# Antibody substitutions against a mycobacterial DUF3558 domain-containing protein

A phenylalanine in a proline-rich loop was the landmark of this site on a DUF3558 domain-containing protein from Mycobacterium. The site also included strands bearing a leucine, glutamates and arginines, so it combined nonpolar surface with both kinds of charge.

Target sequence: MATGKDPQQADCTWQNTATEESVSLTISNPGTALNNKLPAPSFPDTSRPGPDGMRYLGGGEVEFAAGNRVNTVQVAVLRLSPDDANAAAVKLAREIAPQVPR

Starting antibody Fv: VH: QVQLQQSGPRLVRPSQTLSLTCAISGDSVSNSIAIWNWIRQSPSRGLEWLGYTYYIDSWNNDYAVSVKSRITVNPDTSRNQFTLQLNSVTPEDTALYYCARLRTRHGFDYWGQGTLVTVSS VL: QSALTQPASVSGSPGQSITISCTGTSSDVSDLNYFSWYQQHPDKAPKVLLYYATIRASGVSSRFSGSKSGNTASLTISGLQAEDQADYHCSSDAKDKGMVFGGGTKLTVL

Computed backbone of the complex, before any changes:
């Protein structure tokens, strides 16, 4: 994930090409979320508050603070309900958060 | 892959209504994470945001102050598209018109191909 | 003019770094974290480069980077290449007023 360079954004995507289902992760640059808190929502705000200070961005995408960074996980699996996709994204975000470098 | 395909007339007479259509593929106009916008561009004004529509619990709209009295942006869920209507046009409305998808925090990530609209007698 | 001020033009030589500024006025910019940057080649629609002031859109080269300080966002292009010659636009949300764009900056690669 981290390259040792400044800035150090990393993007990863897992995709099943037969079903077009995917999981995507973005780890943004250091210092984008001071004190591990997400910045105020943008306007117009189409997000909803989630657990642990996370935000649901819709479409199975969750924004979370970790390593003083703004990060996102998206679970784009059409056979999951919106609630189940969000729950999967939160679970992944919780698993990834302790591993996000500062 | 999301694609936005524009259609509509390229010549409109002053005082008439400019109407453009943006057809969406790869996404839904009622997708709650997406905000559907009209933006125009001219040499004198650069890029100018005109208005948007989006669906969260109900349809929501907002418009730029400069055109607010003359503009309507309407979704059409049955055809998966959205439209621009700009009433009472003048030659100052001559511009290259774009539709674009805005995602909160992701910017305008998909744009239509552009429609050059000329308003003249 | 627009609520976001950009220089009209900037130039640089291949391999150099250049920076384009975008300065908001207090009445039209609701939050300085939500600047976005777009590249536009002639006869093409704009393409998003950065959002959230500093985050690169998918597929955008790490040669493009963003920063902000006060009410000014900056786009920096390092290792300048001929294909970077284009117009560059900044945008921001303007709480309760929709979206605003800067006047645009023409980058010439010499």
């Amino acid at each position: 994930m981290a390259t040792g360079k400044d800035p150090q954004q990393a993007d990863c995507t897992w995709q099943n090409t037969a079903t077009e289902e995917s999981v995507s992760l973005t780890i943004s640059n250091p210092g984008t979320a001071l004190n591990n808190k997400l910045p105020a929502p943008s306007f117009p705000d189409t997000s909803r508050p989630g657990p642990d200070g996370m935000r649901y961005l819709g479409g199975g995408e969750v924004e979370f603070a970790a390593g003083n960074r703004v990060n996102t996980v998206q679970v784009a699996v059409l056979r999951l309900s919106p609630d189940d996709a969000n729950a999967a994204a939160v679970k992944l975000a919780r698993e990834i958060a302790p591993q996000v470098p500062r | 892959q999301v694609q936005l395909q524009q259609s509509g007339p390229r010549l409109v007479r002053p005082s008439q209504t400019l109407s453009l259509t943006c057809a969406i593929s790869g996404d839904s106009v009622s997708n709650s994470i997406a905000i559907w916008n009209w933006i125009r561009q001219s040499p004198s004004r650069g890029l100018e945001w005109l208005g948007y529509t989006y669906y969260i619990d109900s349809w929501n709209n907002d418009y730029a102050v400069s055109v607010k009295s003359r503009i309507t942006v309407n979704p059409d869920t049955s055809r998966n598209q959205f439209t621009l209507q700009l009433n009472s046009v003048t030659p100052e409305d001559t511009a290259l018109y774009y539709c674009a998808r805005l995602r909160t925090r992701h910017g305008f990530d998909y744009w239509g191909q552009g429609t050059l609209v000329t308003v003249s007698s | 003019q627009s609520a976001l001020t950009q220089p009209a033009s900037v130039s640089g030589s291949p391999g150099q770094s250049i920076t384009i500024s975008c300065t908001g006025t207090s009445s039209d910019v609701s939050d300085l974290n939500y600047f976005s940057w777009y590249q536009q080649h002639p006869d093409k629609a704009p393409k998003v480069l950065l959002y959230y002031a500093t985050i690169r859109a998918s597929g955008v080269s790490s040669r493009f980077s963003g920063s902000k300080s006060g009410n000014t966002a900056s786009l920096t292009i390092s290792g300048l290449q001929a294909e970077d010659q284009a117009d560059y636009h900044c945008s921001s949300d303007a709480k309760d007023k929709g979206m605003v764009f800067g006047g645009g900056t023409k980058l010439t690669v010499l």

All structures and changes in binding described here were computed, and none was measured. Binder residues carry H: or L: for the heavy or light chain, while target residues have no prefix. Numbering runs sequentially along each chain and follows no antibody scheme.

## Candidate 1

The substitution H:p.Thr104Ser was predicted to be neutral, and the starting design was kept. In CDR-H3, threonine had hydrogen-bonded to Thr46 and the backbone of Pro44. Serine instead bonded to Ser42 through its own backbone, so one polar contact with the target loop may have made up for the others.

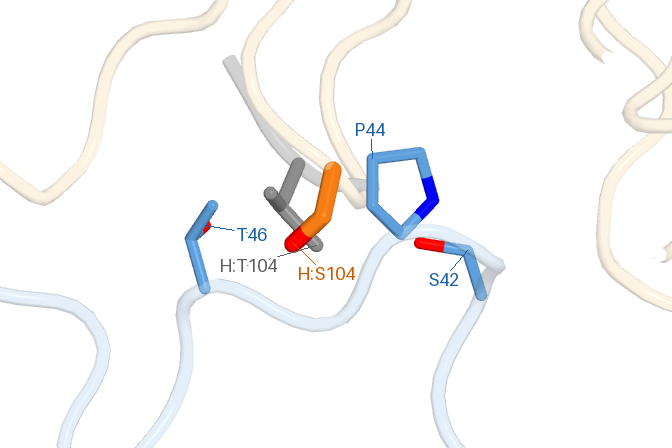
H:p.Thr104Ser, with the old side chain in gray, the new one in orange, and target Ser42, Pro44 and Thr46 in blue. In every panel, a dashed line is a polar contact in that particular model; the text follows the consensus of the predictions, so the two can differ.

## Candidate 2

H:p.Tyr54Phe left the modelled interaction essentially unchanged and was not adopted. The CDR-H2 tyrosine had rested against Pro44 and Thr46, whereas phenylalanine kept only the proline contact. Elsewhere, L:Thr54 gained a hydrogen bond to Asn29. The hydroxyl appeared dispensable while a six-membered aromatic ring still met Pro44.

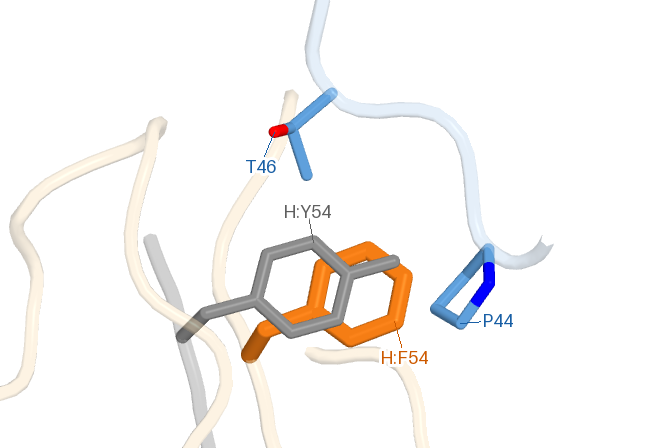
H:p.Tyr54Phe beside target Pro44 and Thr46.

## Candidate 3

With H:p.Thr104Val + H:p.Arg105Leu, the modelled interaction got weaker, and the pair was dropped. Valine lay against Thr46 but lacked the hydroxyl to reproduce threonine's hydrogen bonds. Leucine preserved arginine's contact with Leu57 while giving up its salt bridge to Glu63. This stretch of CDR-H3 probably needed polar groups, although the cost could not be assigned to either substitution.

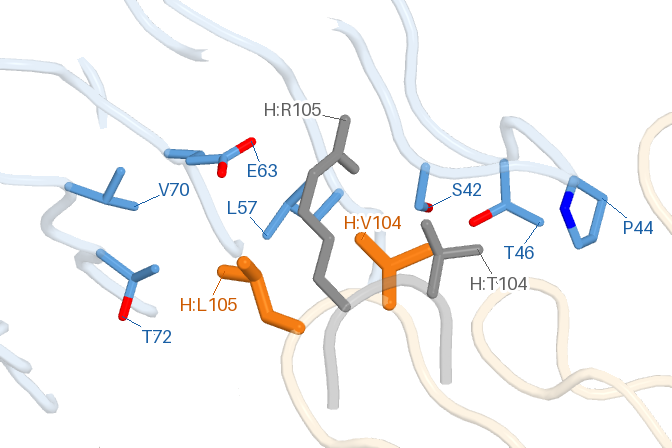
H:p.Thr104Val + H:p.Arg105Leu among target Pro44, Thr46, Leu57 and Glu63.

## Candidate 4

H:p.Tyr54His was predicted to be deleterious and was set aside. Tyrosine had covered Pro44 and Thr46, but histidine could not be placed reliably, so no new contacts explained the result. A smaller, more polar ring may have suited the proline less well than tyrosine or phenylalanine did.

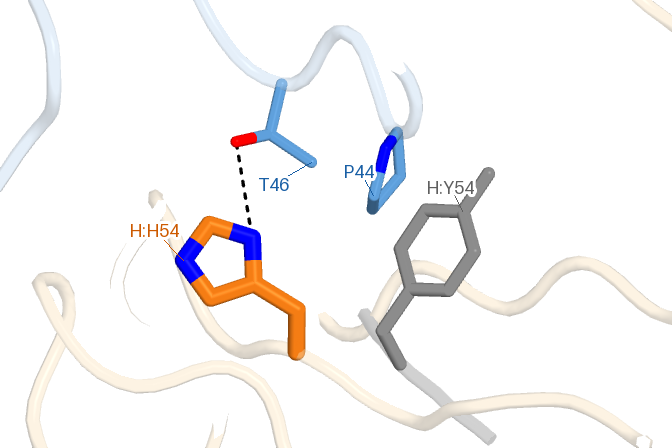
H:p.Tyr54His with target Pro44 and Thr46.

## Candidate 5

The combination H:p.Ile33Thr + L:p.Ile55Ser + L:p.Asp96Leu weakened the modelled interaction and was not kept. Threonine in CDR-H1 still met Gly58, and leucine in CDR-L3 settled against Phe43, which aspartate had only grazed. In CDR-L2, serine lost isoleucine's packing against Ser28. That loss was a plausible cause, but it was not tested alone.

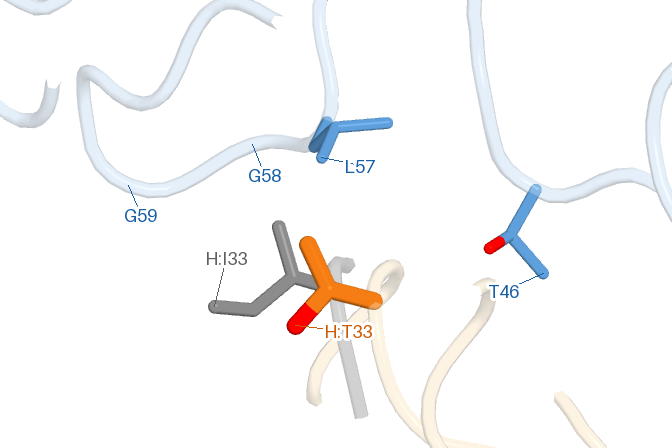
H:p.Ile33Thr near target Thr46, Leu57, Gly58 and Gly59.

## Candidate 6

The prediction for H:p.Ile33Val was neutral, leaving the starting sequence as the best design so far. Valine retained the Gly58 contact and added Leu57. Hydrogen bonds also appeared from H:Arg103 to the Leu57 backbone, L:Thr54 to Asn29 and L:Arg56 to the Gln9 backbone. Why these additions brought no predicted gain was unclear.

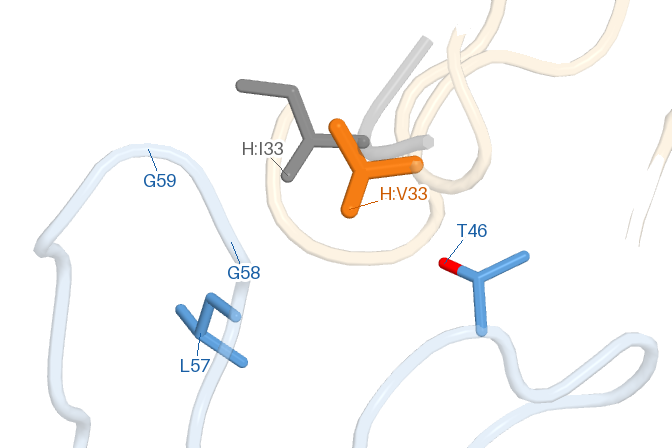
H:p.Ile33Val alongside target Leu57 and Gly58.

## Candidate 7

L:p.Tyr52Asp + L:p.Arg56Tyr was predicted to be deleterious and was discarded. In CDR-L2, L:Tyr52 had lain against Pro39 and Val70, while L:Arg56 had held Gln9 through packing and a backbone hydrogen bond. The positions of both replacements were uncertain. Aspartate would be expected to match a proline and valine surface poorly, but that remained a chemical inference.

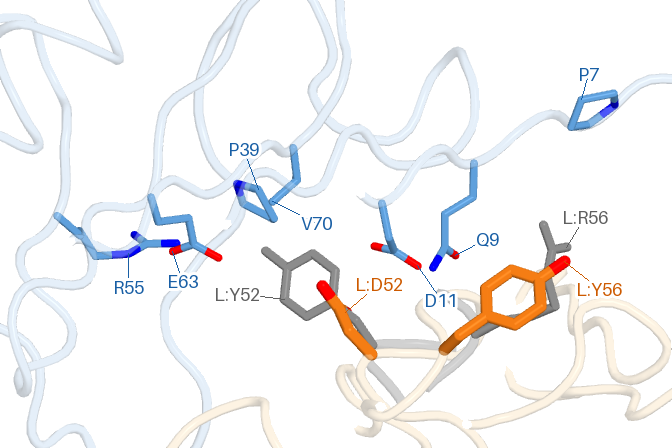
L:p.Tyr52Asp + L:p.Arg56Tyr with target Gln9, Pro39, Glu63 and Val70.

## Candidate 8

H:p.Arg105Asn made the modelled interaction stronger and gave a new best design so far. Arginine had contacted Leu57 and formed a salt bridge with Glu63, but its charge sat close to the similarly charged Arg55. Asparagine hydrogen-bonded to Glu63, fitted against Pro41 and bonded with both the side chain and backbone of Ser42. Its neighbour H:Thr104 gained a bond to the Thr46 backbone. The short, neutral amide probably helped by linking the target's loop and strand without the repulsion.

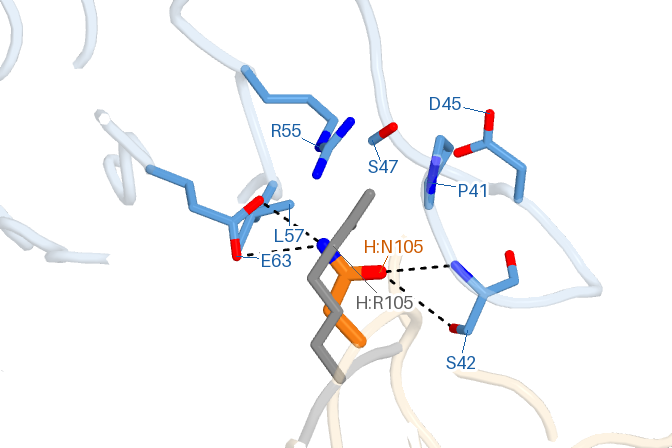
H:p.Arg105Asn among target Pro41, Ser42, Arg55, Leu57 and Glu63.

## Candidate 9

Adding H:p.Ile33Trp + L:p.Asn33Val was predicted to be beneficial, and both were carried forward. Where isoleucine had met only Gly58, tryptophan spread across Ser47, Arg48, Tyr56, Leu57 and Gly58, and its backbone bonded to Thr46. The adjacent H:Ser32 picked up a hydrogen bond to Arg48. In CDR-L1, valine kept the Pro39 contact with a less polar side chain. Either the broad indole or the nonpolar match to proline could have contributed.

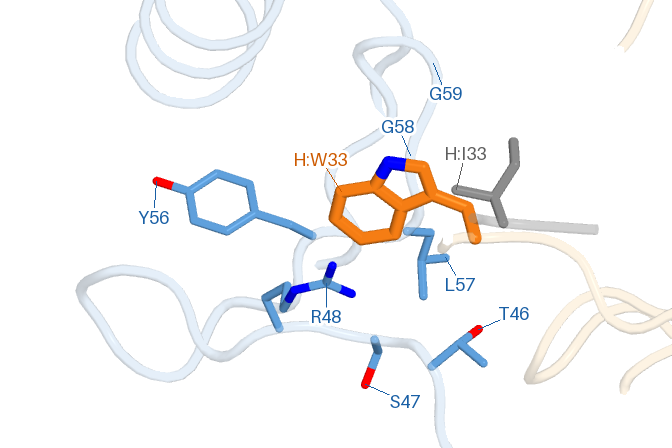
H:p.Ile33Trp with target Thr46, Ser47, Arg48, Tyr56, Leu57 and Gly58.

## Candidate 10

With H:p.Ser32His + H:p.Ile56Leu + L:p.Tyr52Arg, the modelled interaction got stronger, and this became the best design so far. L:Tyr52 had rested on Pro39, Glu63 and Val70. Arginine instead formed a salt bridge with Glu63 and a hydrogen bond to the Ala40 backbone, despite lying near Arg55. H:Arg103 also gained a bond to the Gly58 backbone.

The heavy-chain replacements made only marginal contact: histidine lost serine's bond to Arg48, and leucine lost isoleucine's packing against Thr46. H:Trp33 also gave up its contacts with Thr46, Ser47 and Arg48. The new arginine was therefore a plausible contributor, though its effect was not isolated.

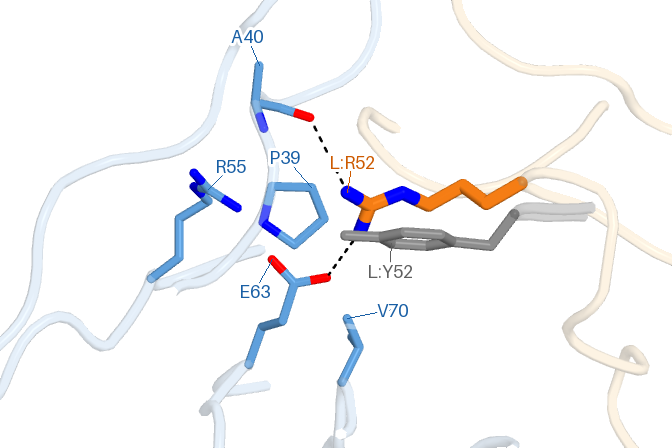
L:p.Tyr52Arg among target Pro39, Ala40, Arg55, Glu63 and Val70.

## Candidate 11

H:p.Thr104Ser, repeated in this background, was predicted to be deleterious, so threonine stayed. It had contacted Asp45 and hydrogen-bonded to Thr46 and the backbones of Pro44 and Thr46, whereas serine merely brushed the loop. The same substitution had been neutral in candidate 1. Threonine's methyl group may have mattered more for positioning its hydroxyl once the surrounding contacts had changed.

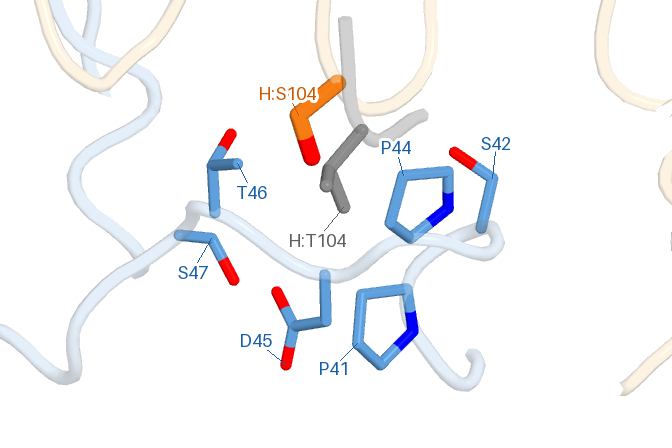
H:p.Thr104Ser beside target Ser42, Pro44, Asp45 and Thr46.

## Candidate 12

After H:p.Arg103Asn, the modelled interaction became much weaker, and the substitution was dropped. This CDR-H3 arginine had paired with Glu61 and hydrogen-bonded to the backbones of Leu57 and Gly58. Asparagine made no lasting target contact, and H:Thr104 lost its hydrogen bonds too. Arginine's reach and charge seemed to support the neighbouring contacts as well as its own.

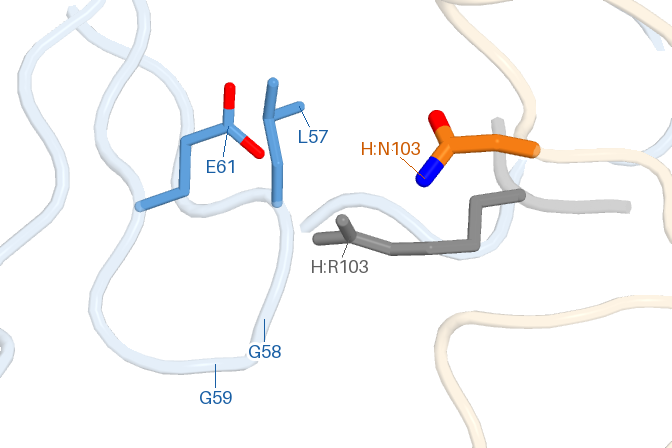
H:p.Arg103Asn with target Leu57, Gly58, Gly59 and Glu61.

## Candidate 13

H:p.Tyr54Gly + L:p.Thr54Leu was predicted to be strongly deleterious and went no further. Glycine removed the ring that had covered Pro44 and Thr46. On the light chain, leucine only skimmed Asn29 and Thr32, and the backbone hydrogen bond to Asn29 disappeared. A cost for losing the ring fitted the earlier results at H:Tyr54, but either substitution could have contributed.

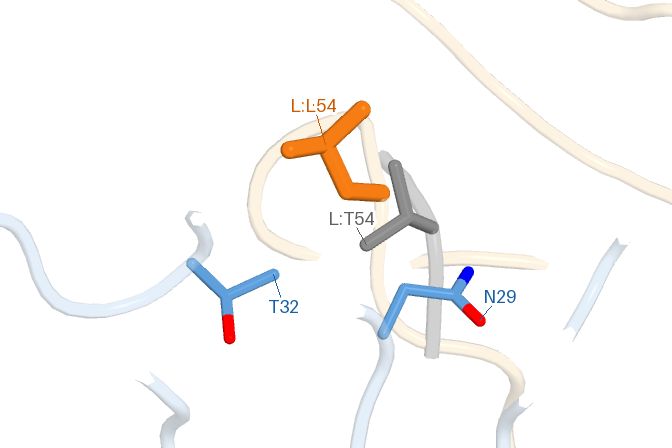
L:p.Thr54Leu near target Asn29 and Thr32.

## Candidate 14

Together, H:p.Tyr52Trp + H:p.Leu56Ser + H:p.Arg103Tyr greatly weakened the modelled interaction, and none was retained. Tryptophan added Phe43 to the existing Pro44 contact, while serine lost leucine's faint contact with Asp45 and Thr46. H:Tyr103 only grazed Gly58 and Gly59, replacing neither the Glu61 salt bridge nor arginine's hydrogen bonds. H:Thr104 again lost its bonds to the target backbone, suggesting a disruption like that in candidate 12.

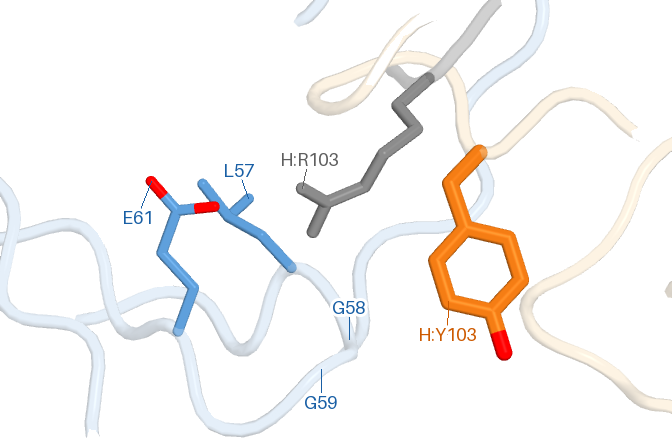
H:p.Arg103Tyr alongside target Leu57, Gly58, Gly59 and Glu61.

## Candidate 15

The reversion H:p.Asn105Arg was predicted to be strongly deleterious, and asparagine remained. Arginine formed salt bridges with Asp45 and Glu63 and still bonded to Ser42, but lost the Pro41 packing and the backbone bonds with Ser42. H:Thr104 lost its bonds to Thr46, and L:Tyr34 its bond to Ala40. The longer side chain may have disturbed the fit to the loop while crowding positive charge near Arg55 and L:Arg52.

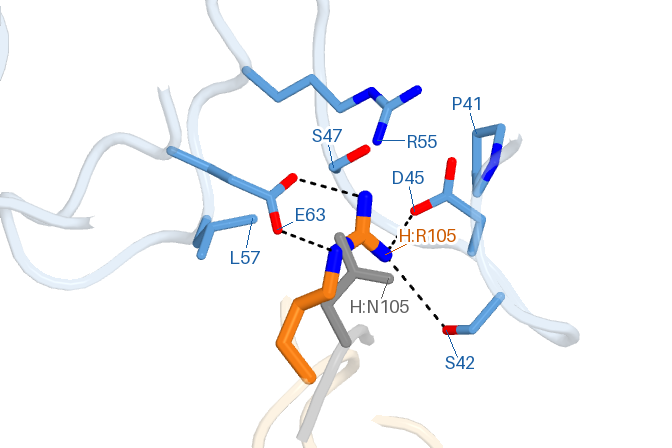
H:p.Asn105Arg among target Ser42, Asp45, Arg55, Leu57 and Glu63.

## Candidate 16

H:p.Asn105Arg + L:p.Arg52Asn made the modelled interaction much weaker and was not adopted. The Glu63 salt bridge passed to H:Arg105, which again lay near Arg55 and lacked asparagine's contacts with Pro41 and Ser42. L:Asn52 lost the Ala40 bond and scarcely reached Val70. Removing the light-chain arginine did not rescue the reversion, so repulsion between the binder's arginines seemed an incomplete explanation for candidate 15.

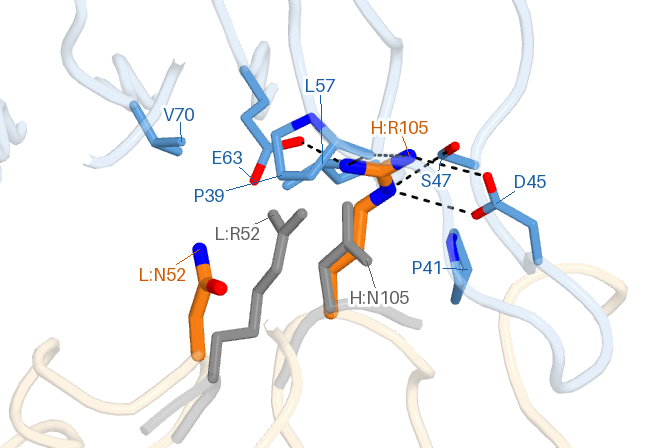
H:p.Asn105Arg + L:p.Arg52Asn with target Pro39, Pro41, Glu63 and Val70.

## Candidate 17

For H:p.Arg103Ser + L:p.Tyr34His, the predicted effect was deleterious, and the pair was set aside. Serine lost arginine's links to Leu57, Gly58 and Glu61. In CDR-L1, histidine kept tyrosine's bond to the Ala40 backbone and added bonds to the backbones of Pro41 and Ser42. These may have softened the loss, which was smaller than in other candidates lacking H:Arg103, but histidine was not tried alone.

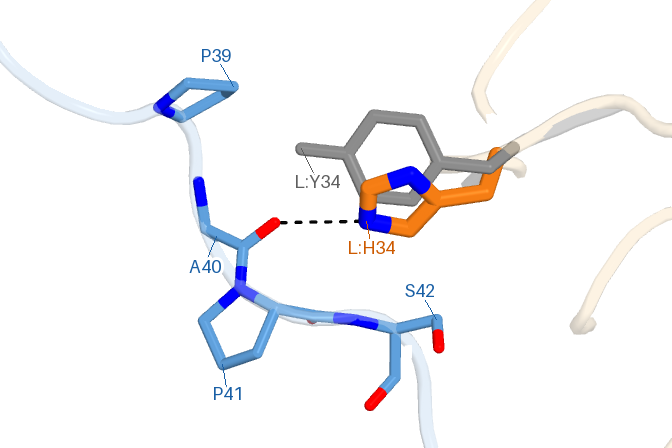
L:p.Tyr34His beside target Pro39, Ala40, Pro41 and Ser42.

## Candidate 18

H:p.Arg103Leu left the modelled interaction far weaker, so arginine was retained. Leucine could supply neither the salt bridge to Glu61 nor the hydrogen bonds to Leu57 and Gly58, and it found no stable contact instead. H:Thr104 kept its bonds this time, suggesting that arginine's own interactions were important in themselves.

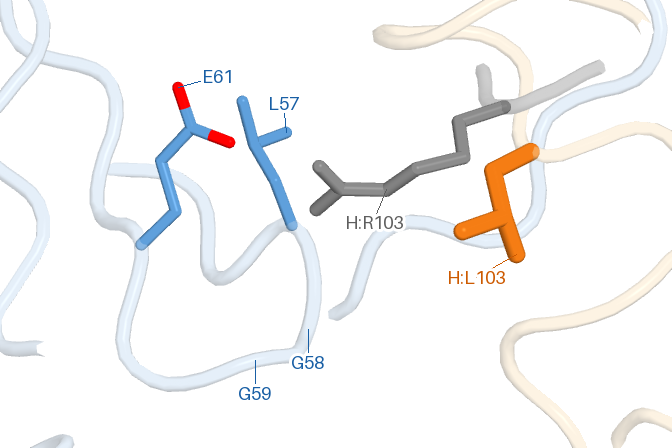
H:p.Arg103Leu near target Leu57, Gly58, Gly59 and Glu61.

## The resulting design

Candidate 10 was the best overall, carrying H:p.Ser32His + H:p.Ile33Trp + H:p.Ile56Leu + H:p.Arg105Asn + L:p.Asn33Val + L:p.Tyr52Arg. Its modelled interaction was much stronger than that of the starting design, and its interface was predicted with confidence.

Final sequence: VH: QVQLQQSGPRLVRPSQTLSLTCAISGDSVSNHWAIWNWIRQSPSRGLEWLGYTYYLDSWNNDYAVSVKSRITVNPDTSRNQFTLQLNSVTPEDTALYYCARLRTNHGFDYWGQGTLVTVSS VL: QSALTQPASVSGSPGQSITISCTGTSSDVSDLVYFSWYQQHPDKAPKVLLYRATIRASGVSSRFSGSKSGNTASLTISGLQAEDQADYHCSSDAKDKGMVFGGGTKLTVL

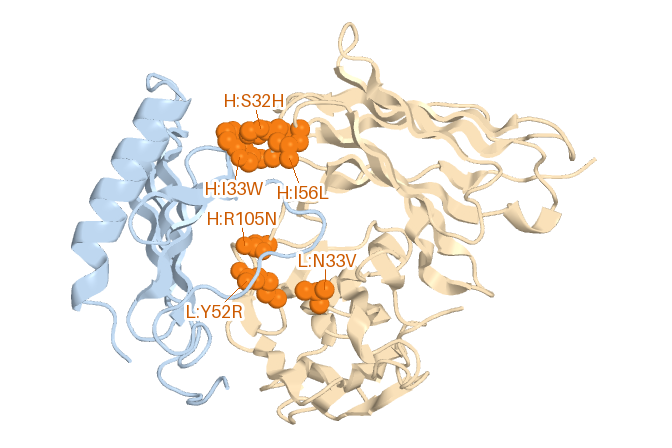
The whole final complex, with the target in pale blue, the binder in pale orange and side chains that differ from the start as orange spheres.

## What the predictions favored

The predictions favored a polar CDR-H3 joining the target's loop to its strands. H:Arg103 supplied a long, positive side chain for Glu61 and the Leu57 and Gly58 backbones, H:Thr104 a branched, hydroxyl-bearing one for Pro44 and Thr46, and H:Asn105 a short amide for Ser42 and Glu63. H:His106 also bonded to Glu61 but was never varied.

Around that core, tyrosine or phenylalanine at heavy-chain position 54 suited Pro44. L:Arg52 paired with Glu63 and H:Trp33 against Gly58 belonged to favored combinations, although neither was assessed alone and tryptophan's broad packing did not persist. Phe43 was held by L:Asp93, and the candidates that put new hydrophobic residues against it, always alongside other substitutions, showed no predicted gain.

The predictions argued against replacing H:Arg103, restoring arginine in place of H:Asn105, making H:Thr104 and its neighbour at 105 both nonpolar, or exchanging H:Tyr54 for histidine or glycine. Even serine for H:Thr104 was disfavored in the final background. Overall, they favored preserving the hydrogen bonds to the target's backbone over adding salt bridges at their expense.